We began with an 88-residue minibinder that laid its second and third helices against a Bet v I/Major latex protein domain-containing protein from Adiantum capillus-veneris. Every structure and change in binding here was computed, not measured.

Our target: MKRVDHDVPTAHPVEEVWRVWIKNFQASLPRIVPEHYSSIDYLDGPPLAPGGIFLVKYNTASFPHFDSITARWDVIDHDKYCFKVAILEGGHLGEHSSVKNLSYSAQLVPGPEPNTCITKWTFEYDESIDHDFYEFIKEEMSIFGAAIESHMWSSRSST

Our starting design: MSRSDIYKVKAEEIKPELRKRFKYLRYMIDFIQFNLRFVALLEEDMKDATDDRMQRFKRRLKRLRERLERRLDKYEDELIELVEENKQ

Predicted structure:
Amino acid sequence: MKRVDHDVPTAHPVEEVWRVWIKNFQASLPRIVPEHYSSIDYLDGPPLAPGGIFLVKYNTASFPHFDSITARWDVIDHDKYCFKVAILEGGHLGEHSSVKNLSYSAQLVPGPEPNTCITKWTFEYDESIDHDFYEFIKEEMSIFGAAIESHMWSSRSST
Amino acid sequence: MSRSDIYKVKAEEIKPELRKRFKYLRYMIDFIQFNLRFVALLEEDMKDATDDRMQRFKRRLKRLRERLERRLDKYEDELIELVEENKQ
């Protein structure tokens, strides 16, 4: 079992980052990052609660290697601003990467400056021989964080 | 072999024992190029930003792009080496 930690800063408060990203998870990601996500659908169990299973469909016109992933909320705590998602099928579990038992955990905490946030990611997986996977996943989350922050700057003047 | 020439090579042209690694390198390159296009869109969205915190965000975007560019070079070099090994 490999464990990789990665901190991603966002120049917005914890509560706002959680609201934009997590509280509206199904609607937000395809709107924020349409180049990557085409839809998110709840499949089974409670939405936005532990045990809920969801399907993320990627924009295959932009990145044809991923079709979809199926994932489950193992932990989601709207009061503590943390979650754990287990990847059940698809995405990085495919033949392109020899990764197994992949999970993403995040804890949002206040950053060092007022009105800032740090997303403290932890990635857990059974390592294949793929030495570059941990750098790849860190970069993916940095880009994801950048997309969220760009969206939040664009929407600052909305009421 | 030029970097542009490596993109013309098909998996079917690669020896079976190298083919899995070839497909992996192409996957990594395609993902990095997709992400570079996405970062470019974010940079364009922020081109007129003057706020100090927005300026710091733009600098983070630039560092992210530069890291992706270095990784692209690395994987392109590895792919060139694989294609040259395939010819032997």
């Amino acid at each position: 079992m490999k464990r990789v930690d990665h901190d991603v800063p966002t120049a917005h408060p914890v509560e706002e980052v959680w609201r934009v990203w997590i509280k509206n998870f199904q609607a937000s990601l395809p709107r924020i990052v349409p180049e990557h996500y085409s839809s998110i659908d709840y499949l089974d169990g409670p939405p936005l609660a532990p045990g809920g299973i969801f399907l993320v469909k990627y924009n295959t016109a932009s990145f044809p290697h991923f079709d979809s992933i199926t994932a489950r909320w193992d932990v989601i705590d709207h009061d503590k601003y943390c979650f754990k998602v287990a990847i059940l099928e698809g995405g990085h579990l495919g033949e392109h990467s020899s990764v197994k038992n992949l999970s993403y955990s995040a804890q949002l905490v206040p950053g060092p400056e007022p009105n800032t946030c740090i997303t403290k990611w932890t990635f857990e997986y059974d390592e294949s021989i793929d030495h570059d996977f941990y750098e790849f996943i860190k970069e993916e989350m940095s880009i994801f964080g950048a997309a969220i922050e760009s969206h939040m700057w664009s929407s600052r003047s909305s009421t | 072999m030029s970097r542009s020439d490596i993109y013309k090579v098909k998996a079917e042209e690669i020896k079976p024992e190298l083919r899995k690694r070839f497909k992996y390198l192409r996957y990594m390159i395609d993902f990095i190029q997709f992400n570079l296009r996405f970062v470019a869109l974010l940079e364009e969205d922020m081109k007129d930003a003057t706020d100090d915190r927005m300026q710091r965000f733009k600098r983070r975007l630039k560092r992210l792009r530069e890291r992706l560019e270095r990784r692209l070079d690395k994987y392109e070099d590895e792919l060139i080496e694989l294609v040259e090994e395939n010819k032997q």

On binder helix 2, Tyr27, Phe31 and Phe34 gathered around target Phe63, while Phe38 and Leu42 met the target helix bearing Ile143 and Ala147. On binder helix 3, Phe57 lay against target Trp153, and Arg60, Arg67 and Arg71 paired with target glutamates.

## Mutant 1

With R60F, L61G and R71V in place, the binder was predicted to bind far worse. Binder Arg60 and Arg71 had formed salt bridges with target Glu149 and Glu135. The mutant could not be placed reliably, so we could only suspect lost charge pairing, or a helix loosened by glycine. The start remained the current lead.

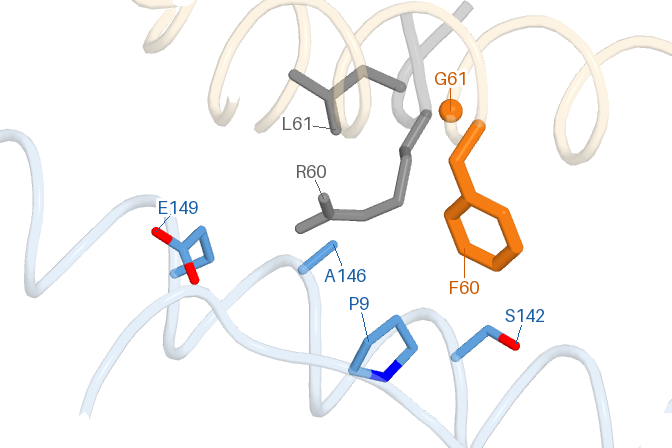
R60F and L61G, with old side chains gray and new ones orange, near target Ala146 and Glu149 in blue. Dashes in these pictures mark polar contacts in a single prediction; only those that persist from model to model count as bonds in the text.

## Mutant 2

Once F38W, L42F and F57Y were made, binding was expected to decrease. Binder Trp38 traded target Glu35 and Ala147 for His36, Tyr37 and Phe144. Binder Phe42 added target Ser150, while Tyr57 hydrogen-bonded to target Ala146's backbone but left Ser150 and Trp153. Three larger side chains may have crowded this surface.

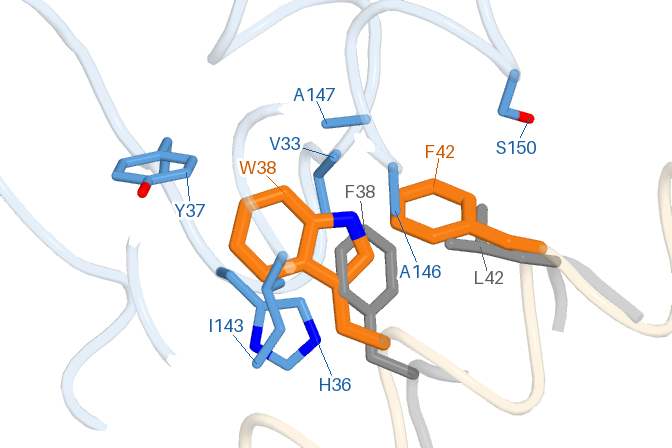
F38W and L42F near target Val33, Ile143 and Ala147.

## Mutant 3

When F31Y and D45N were applied, predicted binding went up. Binder Tyr31 kept target Phe63 and Phe136, added Phe66 and His92, and hydrogen-bonded to Glu140. A hydroxyl plausibly suited this aromatic patch with its acidic edge. Binder residue 45 only grazed the target before and after, though neither edit was tested alone. This became the current lead.

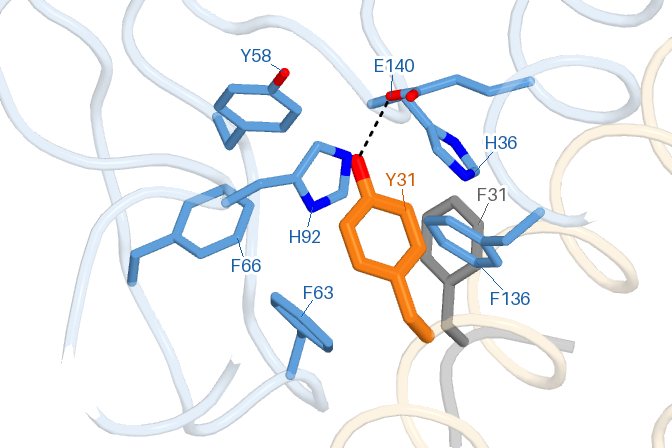
F31Y among target Phe63, Phe66, His92, Phe136 and Glu140.

## Mutant 4

For L42F, M46W and L68H, the computed verdict was strongly unfavorable. Yet each new side chain touched more: Phe42 added target Ser150, Trp46 hydrogen-bonded to that serine, and His68 reached target Ile143. Meanwhile, binder Phe34 lost target Tyr58, and binder Phe38 lost target Tyr37 and Ala147. The extra bulk perhaps displaced useful packing nearby.

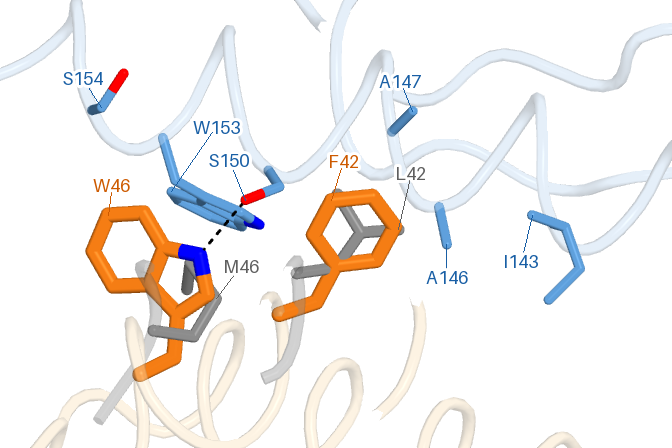
L42F and M46W near target Ala147, Ser150 and Trp153.

## Mutant 5

Under F34L and R37N, modelled affinity held roughly steady. Binder Leu34 retained target His36 and Phe63 but not Tyr58, and Asn37 dropped the arginine's hydrogen bond to target Ser62. Apparently neither the ring nor that bond was essential. The current lead stayed.

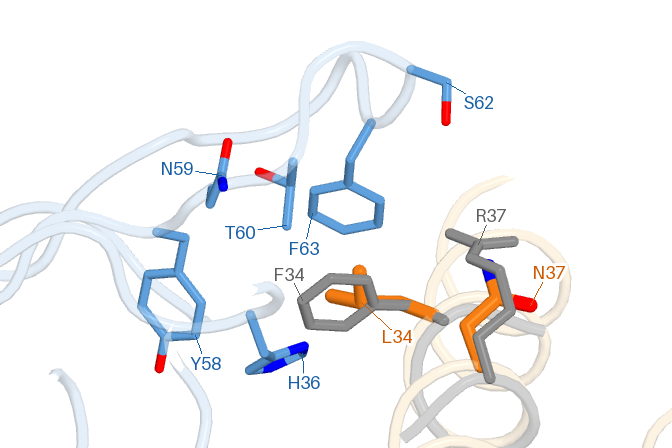
F34L and R37N near target His36, Tyr58, Ser62 and Phe63.

## Mutant 6

With R26K and K74F, the predicted grip was looser than the current lead's. Binder Arg26 and Lys74 had only brushed target His65 and Asp132, and their replacements found no lasting partner. Losing a positive charge near aspartate may have mattered, but such faint contacts explained little.

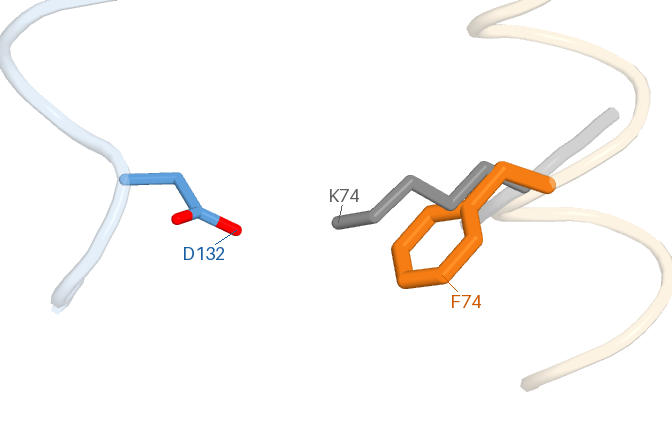
K74F near target Asp132.

## Mutant 7

Carrying K20V, R53I and R71Y, the binder was predicted to bind worse. Its Val20 lost target Ile129, and Ile53 lost target Trp153 and a hydrogen bond to Ala11's backbone. Binder Tyr71 rested on target Phe136, giving up the salt bridge to Glu139. The long, basic side chains probably offered reach and charge that their replacements lacked.

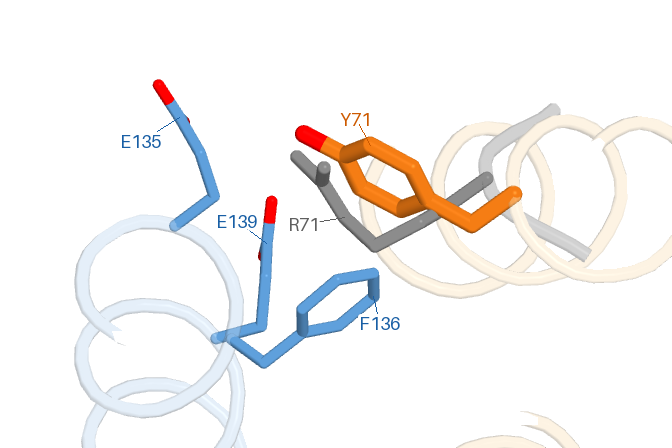
R71Y near target Glu135, Phe136 and Glu139.

## Mutant 8

Once D30P and M46S were introduced, binding was expected to stay about level. Binder Pro30 kept target Phe63 but lost the hydrogen bond to His65, and Ser46 let go of target Trp153. Proline usually strains a helix, yet the pair showed no clear cost. Neither edit was carried forward.

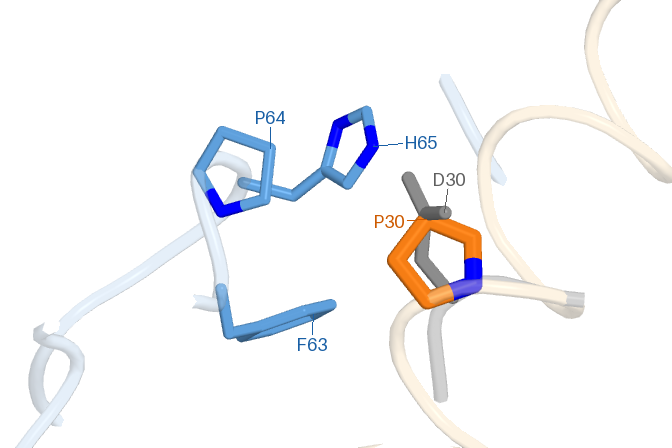
D30P near target Phe63, Pro64 and His65.

## Mutant 9

When N35R and Y75A were applied, predicted binding stayed essentially flat. Binder Arg35 kept target Ile143, adding a salt bridge to Glu140 and a hydrogen bond to Tyr37. Binder Ala75 lost a glancing contact with target Asp132, and binder Arg56 parted from target Glu113. Gains and losses may have cancelled, and the current lead stood.

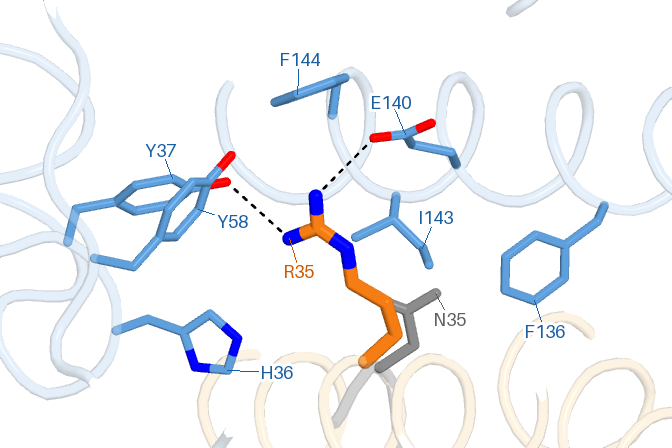
N35R near target Tyr37, Glu140 and Ile143.

## Mutant 10

For Y27N, M46I and R71Y, the computed verdict was unfavorable. Binder Tyr27 had nestled against target His65, Phe66 and His96 and hydrogen-bonded to His92. Asparagine, presumably too short, kept none of this. Binder Ile46 still met target Trp153, but Tyr71 again sacrificed the salt bridge to target Glu139.

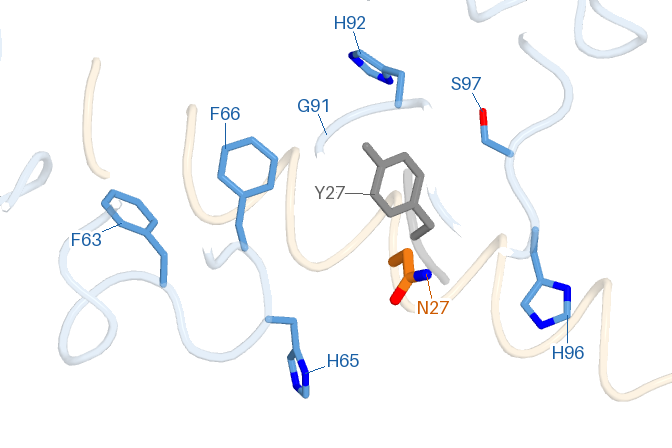
Y27N near target His65, Phe66, His92 and His96.

## Mutant 11

Under M54L and L61F, modelled affinity went down. Binder Leu54 preserved contact with target Trp153, and Phe61 pressed on target Ala146, which leucine had only skimmed. Elsewhere, binder Met46 lost target Trp153, and binder Lys20 lost target Ile129. The larger ring may have shifted how the binder sat.

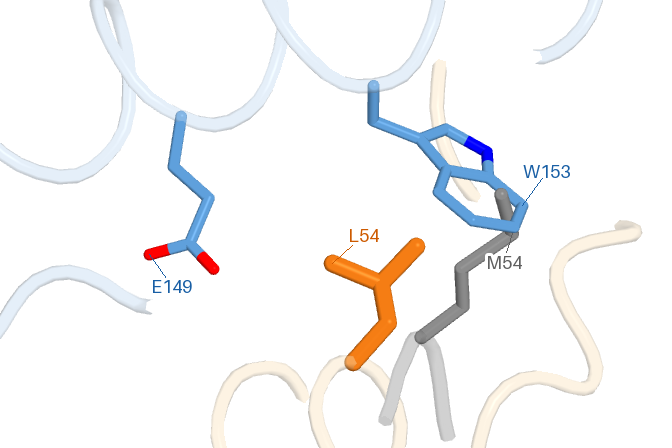
M54L near target Glu149 and Trp153.

## Mutant 12

With Y24N, R56S and L64A, the predicted grip was far looser. Binder Tyr24 had covered target Ile129, Arg56 had paired with target Glu113, and Leu64 had met target Ser142 and Ile143. No trustworthy placement emerged, perhaps because three separate supports were shortened together.

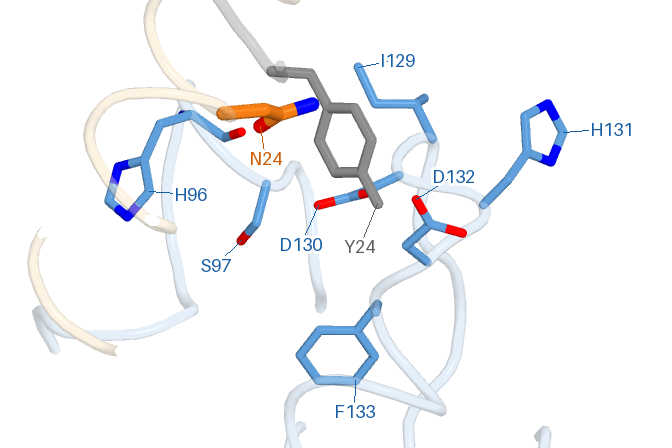
Y24N near target His96, Ile129 and Asp130.

## Mutant 13

With R26P, L42A and Y75L in place, the binder was predicted to bind much worse. Its Ala42 lost leucine's packing against target Ala146 and Ala147, while binder positions 26 and 75 remained marginal. Alanine was probably too small to reach that surface, although proline may also have disturbed helix 2.

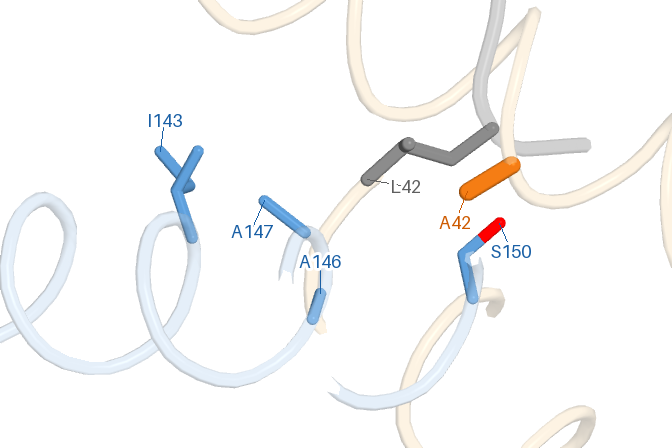
L42A near target Ala146, Ala147 and Ser150.

## Mutant 14

Once R37Q, R60N and L68Y were made, binding was expected to stay about level with the current lead, which was retained. Binder residue 37 moved its hydrogen bond from target Ser62 to Asn59's backbone, and Tyr68 added target Phe136. Binder Asn60 lost target Pro9 and the Glu149 salt bridge, so those links seemed dispensable or compensated.

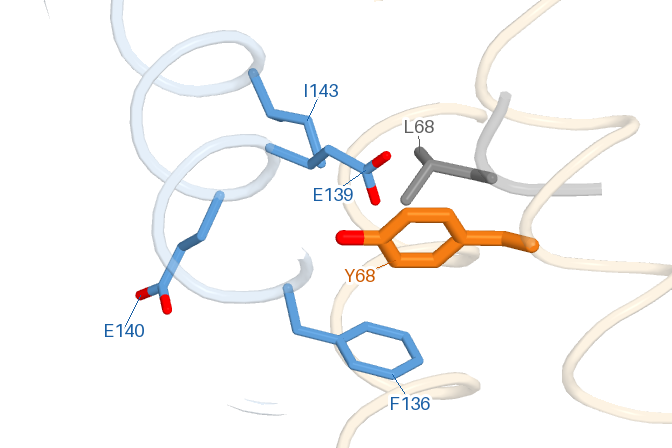
L68Y near target Phe136 and Glu139.

## Mutant 15

When R26P, L41N and R67Y were applied, predicted binding went down. Binder Asn41 still met target Glu35, and binder positions 26 and 67 remained peripheral, so direct contacts explained little. Elsewhere, links to target Tyr37, Ser62 and Trp153 slipped, possibly because proline and asparagine favor helices poorly.

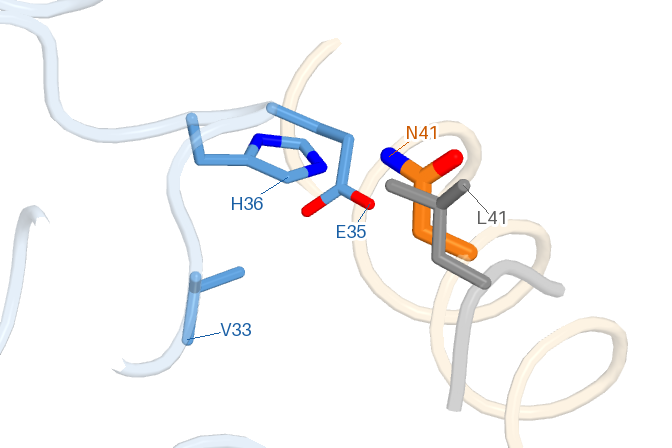
L41N near target Val33, Glu35 and His36.

## Mutant 16

For M28I, F38L and L68A, the computed verdict was favorable. Binder Ile28 kept target Phe136. Binder Leu38 held target Val33, His36 and Ile143 while releasing Tyr37 and Ala147, and Ala68 exchanged packing on target Glu139 for a backbone hydrogen bond. Less bulk may have let the helices settle, though no single edit could be credited. This became the current lead.

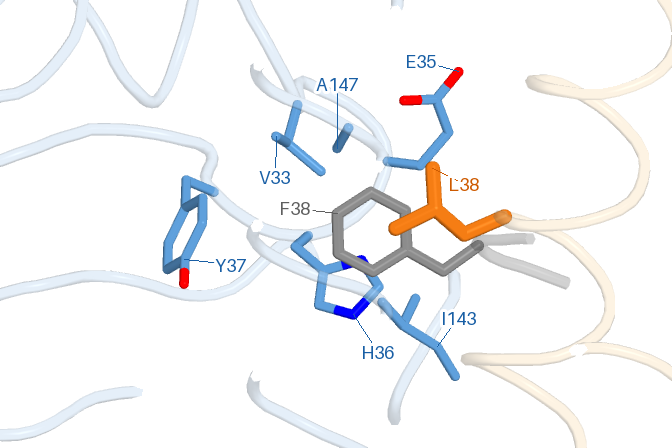
F38L near target Val33, His36 and Ile143.

## Mutant 17

Under D30N and L61Y, modelled affinity fell sharply. Binder Asn30 still touched target His65 but lost its hydrogen bond. Binder Tyr61 leaned on target Ala146 and hydrogen-bonded to Glu149, while binder Phe57 lost target Ala146 and Ser150. Since mutant 8 had tolerated losing the His65 bond, crowding by tyrosine seemed the likelier cause.

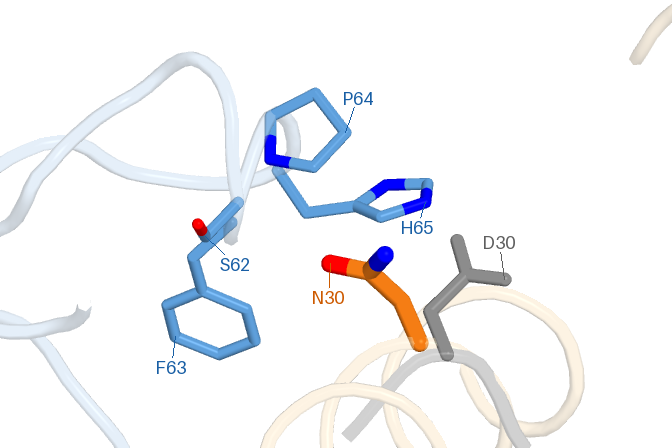
D30N near target Phe63, Pro64 and His65.

## Mutant 18

With Y27H and R71L, the predicted grip was looser than the current lead's. Binder His27 hydrogen-bonded to target His92 and His96 but left Phe63, His65 and Phe66. Binder Leu71 kept its packing without the salt bridge to target Glu139. The extra hydrogen bond apparently could not repay the lost aromatic contacts and charge.

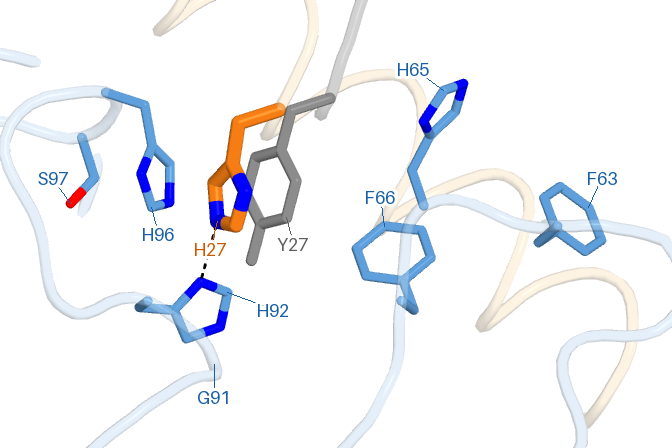
Y27H near target Phe63, Phe66, His92 and His96.

## What this target wants

The best design overall was mutant 16, which carried M28I, F31Y, F38L, D45N and L68A and was predicted to bind far better than the start.

Its sequence: MSRSDIYKVKAEEIKPELRKRFKYLRYIIDYIQFNLRLVALLEENMKDATDDRMQRFKRRLKRLRERAERRLDKYEDELIELVEENKQ

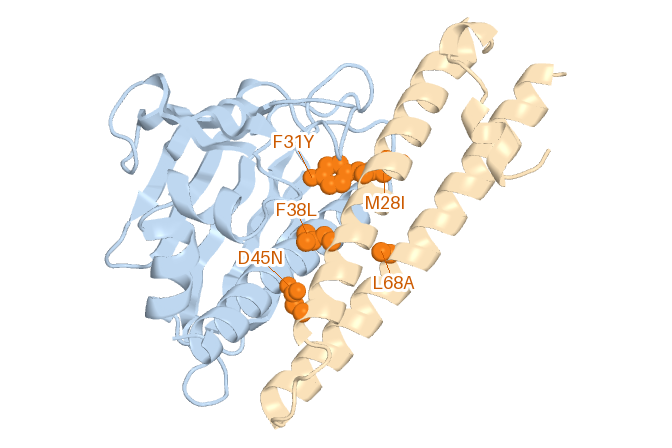
The final complex, with the target pale blue, the binder pale orange and side chains changed from the start as orange spheres.

So what should we take away? Edits always came in groups, which left each lesson an inference. The predictions favored tyrosines at binder positions 27 and 31, with rings against target Phe63 and Phe66 and hydrogen bonds to His92 and Glu140. Along the target helix from Ile143 to Ala147, they favored medium-sized hydrophobic side chains, with leucines at binder positions 38, 42, 61 and 64. Binder Tyr24 and Phe57 covered target Ile129 and Trp153 at opposite ends. Arginine suited binder position 71, beside target Glu135 and Glu139, since every mutant replacing it fared worse.

The predictions tolerated some substitutions at binder positions 30, 34, 35, 37, 46, 60 and 68. They disfavored mutants with rings at 42 or 61, very small residues at either, or proline at 26. Above all, they seemed to favor side chains that fit the available space, because added contacts often came with losses next door.